# Editing a minibinder against an Albugo nucleotide hydrolase

The surface covered by the binder is a patch of strands and loops on oxidized purine nucleoside triphosphate hydrolase from Albugo. It mixes aromatic rings, glycine-rich stretches and charged side chains. The binder is a helical protein of 78 residues that meets this patch mainly through its second helix.

Target sequence: MRILDSKWRNVPQRVFTLAILTREGICKEVLLGMKKRGFGRGKWNGFGGKVEVSDVSIVAAAAREVYEETMIQVNEEDLLPHGTLYFTFEGSEGVMQMHVFATSKMRGEGVETEEMRPEWFEEKSIPYDEMWSDDRFWLPRVLCGECVDGHFHFACDEKTILYQNLRFFDRSENCSQ

Starting binder sequence: SLTAEERKAAARVVMDNGPGGSMLEMIGQALKLDLEKEDIDSLEDVLKMAEKSPLKNEPATQRLIAKLRAELEERRAQ

Predicted starting complex, target first:
Amino acid sequence: MRILDSKWRNVPQRVFTLAILTREGICKEVLLGMKKRGFGRGKWNGFGGKVEVSDVSIVAAAAREVYEETMIQVNEEDLLPHGTLYFTFEGSEGVMQMHVFATSKMRGEGVETEEMRPEWFEEKSIPYDEMWSDDRFWLPRVLCGECVDGHFHFACDEKTILYQNLRFFDRSENCSQ
Amino acid sequence: SLTAEERKAAARVVMDNGPGGSMLEMIGQALKLDLEKEDIDSLEDVLKMAEKSPLKNEPATQRLIAKLRAELEERRAQ
């Protein structure tokens, strides 16, 4: 279970959440959000953010971020953990530790605002070219129900993955940490 | 323009702020940050992140903040 190299384990870890909201139709669909303005606009992603001091747990932060970004309410018990992704950059210190959750149980609809536009995508139509470059390596398997632990090390151009190490597992496996 | 140290400071500030799913794109953009090419909304976002950061008192972050403020002041005067 040693996904993160030892040189990175001693630097500050910044903890984040990412929630993948799904629904069943003719095919499974995923809800993604587009940041419409400001720094970082122009990519589709799931919903999440930094775990704050006031959050009582990581999963509570995940539910809070879903609501803040979409007005959709999800119960913490329905947010199923799907593993942890670590992100590091050439030229920067620190580790982004992202906890991945998924759920198909939700109340409400995504609400478009001036800051964000939610949209449902069929699995086969997920716009990976307009998402982060790592998503294509893990999101399809998470949508199939698998869990992932992984590390992506990016070049300073934010597009080039210099190194990646991924491990996929079923939720029932005893080797989960 | 920003020095390499100031761009690294911007990347650390963005990483610390943690805006969610666009984080890796934003860190990459911060490492290449060019104040003259960024729109006002983006400059304001980076300034807010820098001012709220635990790192705000580091020398490189202070220079970044000063340059962001100067650029925004110049643009608002137009």

All structures and effects on binding described here are computed, and none has been tested by experiment. Each mutant carries one edit and is compared with the parent sequence, meaning the best design up to that point.

## Q to R at position 29

Binder Q29, in the second helix, lies against target F39 and hydrogen bonds to the backbone of target G40. Replacing it with R is disfavored by the calculation, and the parent sequence is retained.

The model cannot place this mutant reliably, so its contacts offer no explanation. Arginine is longer and positively charged, and may be a poor match for a target loop that already carries R37 and R41.

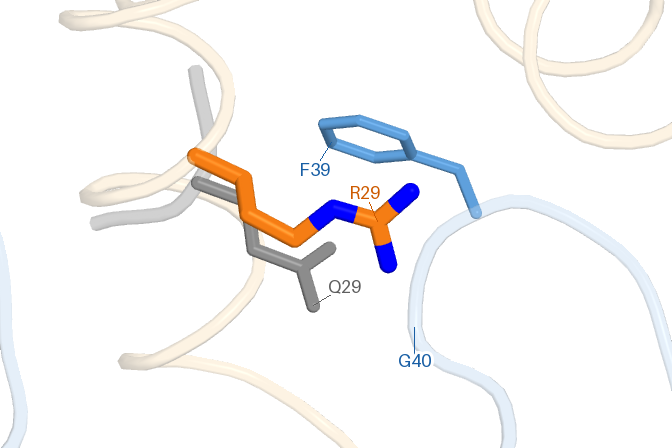
Q to R at binder position 29 beside target F39 and G40, with the old side chain in gray, the new one in orange and target residues in blue. Only one of the repeated predictions is pictured each time, with dashes for its possible hydrogen bonds; a bond that most other predictions lack is treated as absent in the text.

## E to Q at position 25

Binder E25 rests against target K43 and W132. It forms a salt bridge with K43 but also lies near the like charge of target E158. With Q in its place, the modelled interface improves, and the mutant becomes the parent sequence.

Q25 still meets K43 and W132, adds contact with target G40 and hydrogen bonds to the backbone of target R41. Elsewhere, binder M26 reaches target K35, and binder Q29 gains a backbone hydrogen bond with E158. The neutral amide probably relieves repulsion and, unlike a carboxylate, can donate a hydrogen bond, which together seem to outweigh the lost salt bridge.

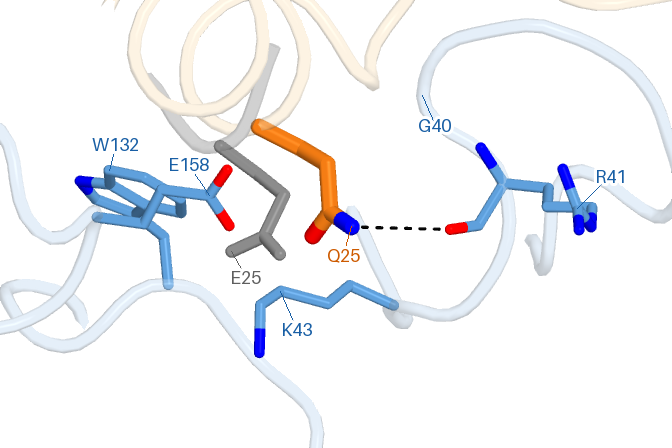
E to Q at position 25, with target G40, R41, K43, W132 and E158.

## L to K at position 24

Binder L24 sits among the hydrophobic target residues F87, F89, M96 and W132. Changing it to K brings a predicted gain, and this edit is carried forward too.

K24 keeps those neighbors and forms salt bridges with target D134 and D135. Binder V14 also meets target F39, while binder G18 loses a backbone hydrogen bond to target K50. Lysine likely suits the pocket because its hydrocarbon stem can lie along the rings while its charged tip reaches the acids. A site that looks purely hydrophobic around a leucine can hold polar partners a little farther in.

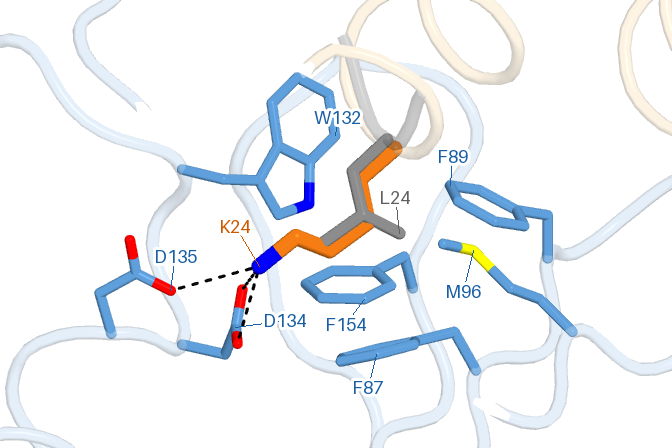
L to K at position 24, with target F87, F89, M96, W132, D134, D135 and F154.

## V to L at position 46

Binder V46, in the third helix, touches target F39. The L mutant leaves the modelled interaction essentially unchanged, so V stays.

L46 touches the same ring and finds no new partner. Either aliphatic side chain appears sufficient here.

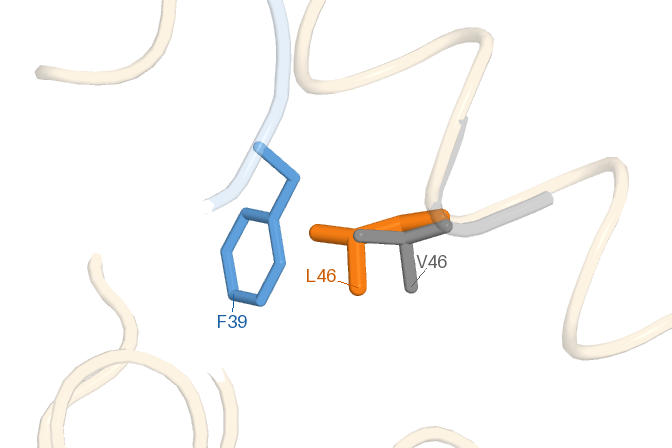
V to L at position 46, with target F39.

## L to F at position 31

In the parent sequence, binder L31 contacts target F89 and C156. The modelled interface deteriorates when it becomes F, and the edit is dropped.

F31 keeps both partners and adds target S92, but binder K8 loses contact with target G91. The rigid ring may nudge the binder away from this target loop, so that a local addition costs contact elsewhere.

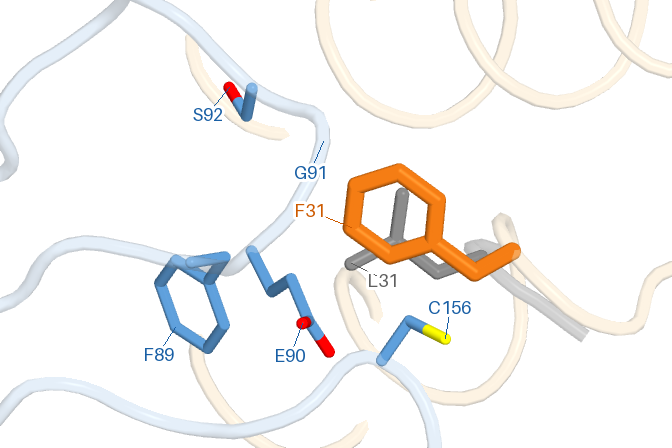
L to F at position 31, with target F89, E90, G91, S92 and C156.

## M to H at position 15

Binder M15, in the first helix, lies against target R14 and G94. With H here, the design is less likely to bind, by the model, and M is kept.

H15 retains those contacts, touches target V95 and hydrogen bonds to its backbone. However, the backbone hydrogen bond between binder G21 and target N45 disappears. Flexible, nonpolar methionine may settle against this surface with less disturbance than a polar ring.

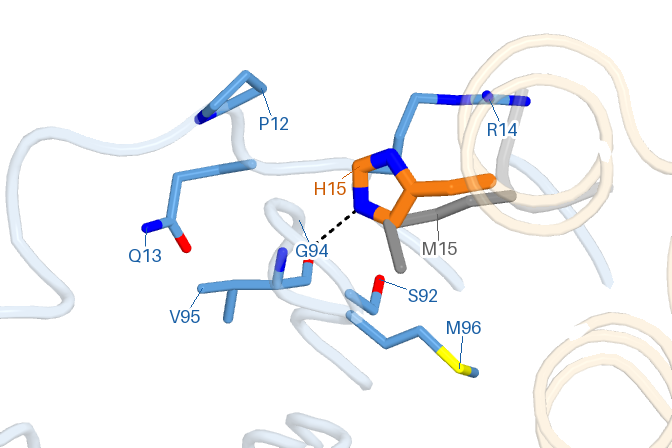
M to H at position 15, with nearby target residues including R14, G94, V95 and M96.

## A to Q at position 30

The methyl group of binder A30 rests on target F39. Substituting Q produces a large predicted loss, and the parent sequence stands.

The binder shifts, leaving Q30 away from F39 and only grazing target E90, G91 and S92. Binder D16 trades its salt bridge with target R14 for one with K50, and binder K8 and M15 lose their contacts with target G91 and G94, respectively. New interactions made by binder I27 and Q29 do not compensate. There is probably too little room for glutamine in the original arrangement.

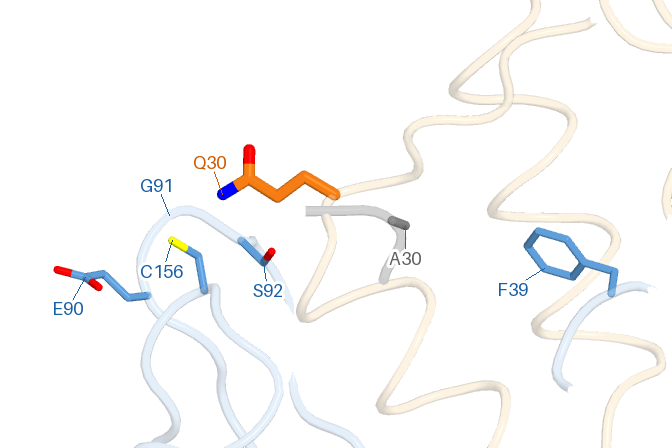
A to Q at position 30, with target F39, E90, G91, S92 and C156.

## Q to V at position 29

Binder Q29 still pairs its contact on target F39 with a hydrogen bond to the G40 backbone. The modelled interaction gets much weaker with V, which is not adopted.

V29 touches F39, but its side chain cannot hydrogen bond. Binder G21 also loses its bond to target N45 and binder K24 leaves target F89, although binder L31 gains target S92. Taken with the R mutant, this suggests that the site prefers a neutral, polar side chain of glutamine's length.

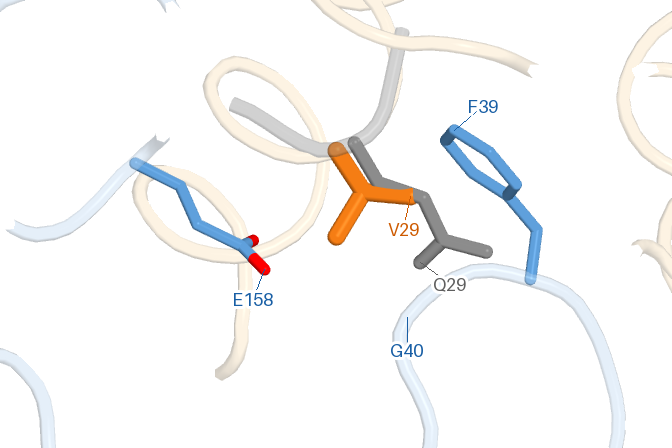
Q to V at position 29, with target F39, G40 and E158.

## M to F at position 26

Binder M26 is another neighbor of target F39. An F at this position is strongly disfavored by the calculation, so M remains.

F26 contacts target K35, F39 and G40, and binder M49 now reaches F39. Yet binder A30 loses that ring, and the bond from binder G21 to target N45 is gone. A bulky aromatic group plausibly crowds the cluster around F39, whereas methionine can bend to fit.

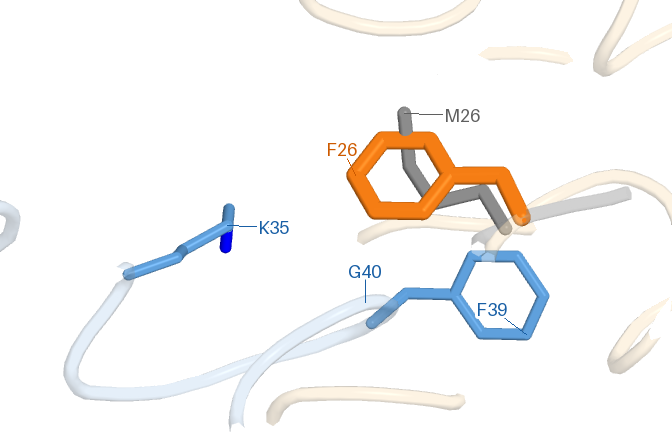
M to F at position 26, with target K35, F39 and G40.

## I to M at position 27

Binder I27 leans on target F89. Exchanging it for M makes the modelled interaction stronger, and this mutant takes over as the parent sequence.

M27 has the same partner, so its own contacts do not explain the gain. Elsewhere, binder M15 adds target V95 and M96, while binder V14 leaves target F39. An unbranched side chain may let the helices settle more closely against the target's strands.

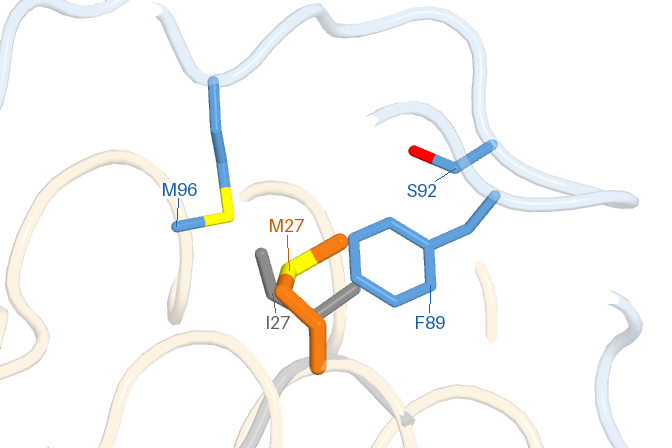
I to M at position 27, with target F89, S92 and M96.

## A to V at position 30

Binder A30 continues to rest on target F39. The edit to V gives a predicted loss and is set aside.

V30 keeps the contact with F39, but binder M26 loses target K35. Valine is also less comfortable in a helix than alanine. Since both V and Q are disfavored, with the longer Q costing more, limited space is the simplest reading.

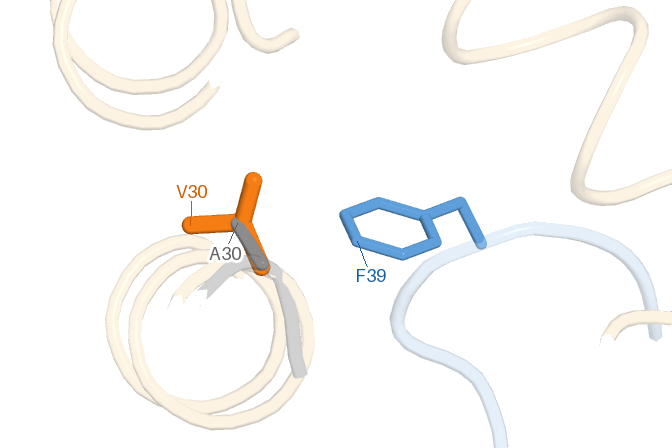
A to V at position 30, with target F39.

## K to G at position 24

Binder K24 now lies among target F87, F89, W132 and F154, with salt bridges to D134 and D135. The G mutant is much less likely to bind, by the model, and K is retained.

No dependable bound arrangement emerges for this mutant. Glycine removes both the stem and the charge, and tends to destabilize helices. The order of K over L over G suggests that filling the pocket matters and that reaching its acids adds further benefit.

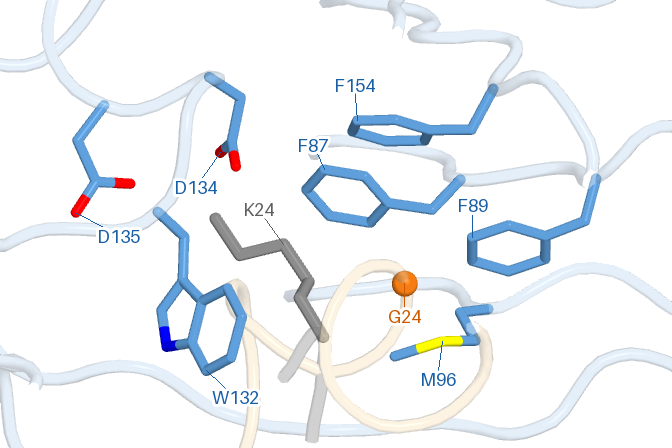
K to G at position 24, with target F87, F89, M96, W132, D134, D135 and F154.

## Q to Y at position 25

In the current parent sequence, binder Q25 contacts target G40, K43 and W132 and hydrogen bonds to W132. With Y, the modelled interface deteriorates sharply, so Q stays.

Y25 touches target K43, N45, M131 and W132 and hydrogen bonds to the backbones of W44 and W132. It gives up G40, however, and binder K24 loses target F89. The large ring may pull its neighbor out of register in the pocket. Removing the charge of the original E thus seems useful only if the replacement also fits.

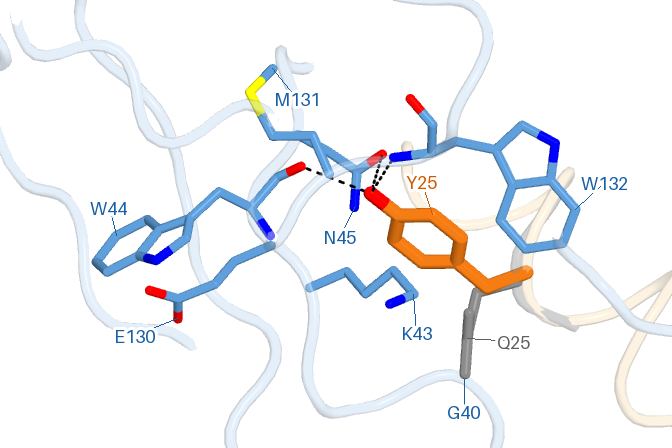
Q to Y at position 25, with target residues including G40, K43, W44, N45, M131 and W132.

## K to N at position 32

Binder K32, at the end of the second helix, lies along target C156, D157 and E158. Changing it to N brings no clear predicted gain or loss, and the parent sequence is kept.

N32 exchanges those contacts for a hydrogen bond to the C156 backbone. Lysine forms no salt bridge here despite the nearby acids, which may be why its charge is dispensable.

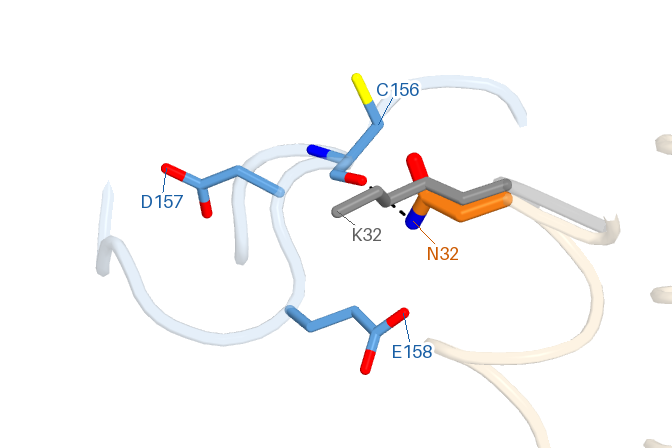
K to N at position 32, with target C156, D157 and E158.

## R to E at position 12

Binder R12, in the first helix, has no lasting contact with the target. The calculation treats the E mutant about the same as the parent sequence, and the edit is not carried forward.

E12 forms a salt bridge with target R14 and hydrogen bonds to target S92 and the backbone of E93. Binder K8 also pairs with E93, and binder L31 touches target G91. These additions yield no evident benefit, perhaps because exposed polar contacts largely replace interactions with water.

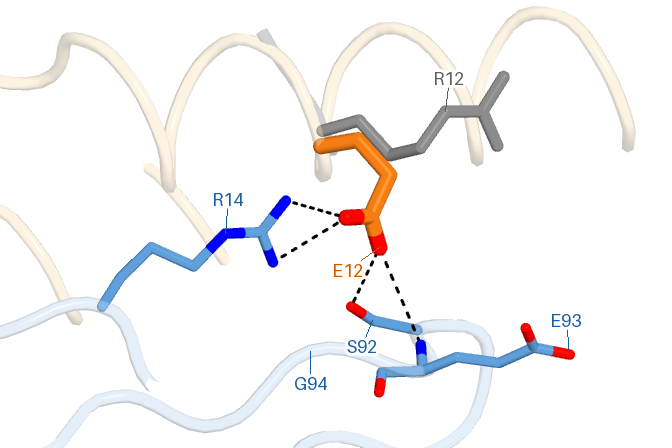
R to E at position 12, with target R14, S92, E93 and G94.

## The resulting design

The best design combines E to Q at position 25, L to K at position 24 and I to M at position 27. It shows a large predicted gain over the starting binder, and its interface is modelled with confidence.

Final binder sequence: SLTAEERKAAARVVMDNGPGGSMKQMMGQALKLDLEKEDIDSLEDVLKMAEKSPLKNEPATQRLIAKLRAELEERRAQ

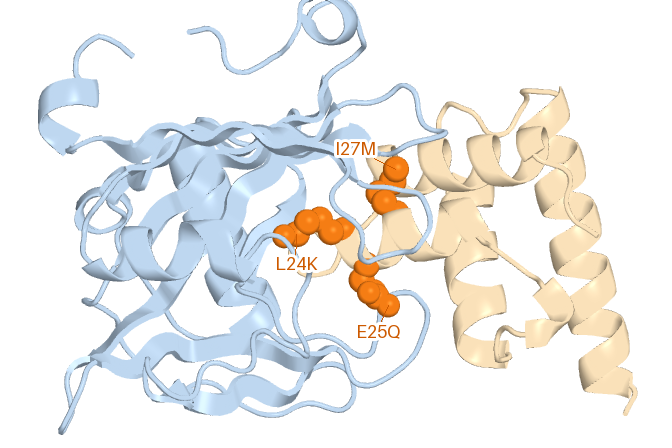
The whole final complex, with the target in pale blue, the binder in pale orange and side chains that differ from the start as orange spheres.

## What this target wants from a binder

The predictions favor an interface carried by the binder's second helix. Position 24 calls for a long, positive side chain that passes the target's aromatic rings and reaches D134 and D135. Neutral glutamine is preferred at position 25, beside target W132, and at position 29, beside the backbone of target G40. Flexible methionine is favored at position 27 against target F89, at 26 against F39, and at 15 against R14 and G94 to M96. Position 30 is best left as small as alanine, and leucine is preferred to phenylalanine at 31. Positions 12, 32 and 46 tolerate the alternatives tried without benefiting from them.

The calculations argue against rings at positions 15, 25, 26 and 31, added bulk at 30, an empty pocket at 24, a negative charge at 25, and either arginine or valine at 29. They also favor preserving the backbone hydrogen bond from binder G21 to target N45, which disappears in several disfavored mutants. On this surface, a new contact is worth judging by what it displaces across the rest of the modelled interface.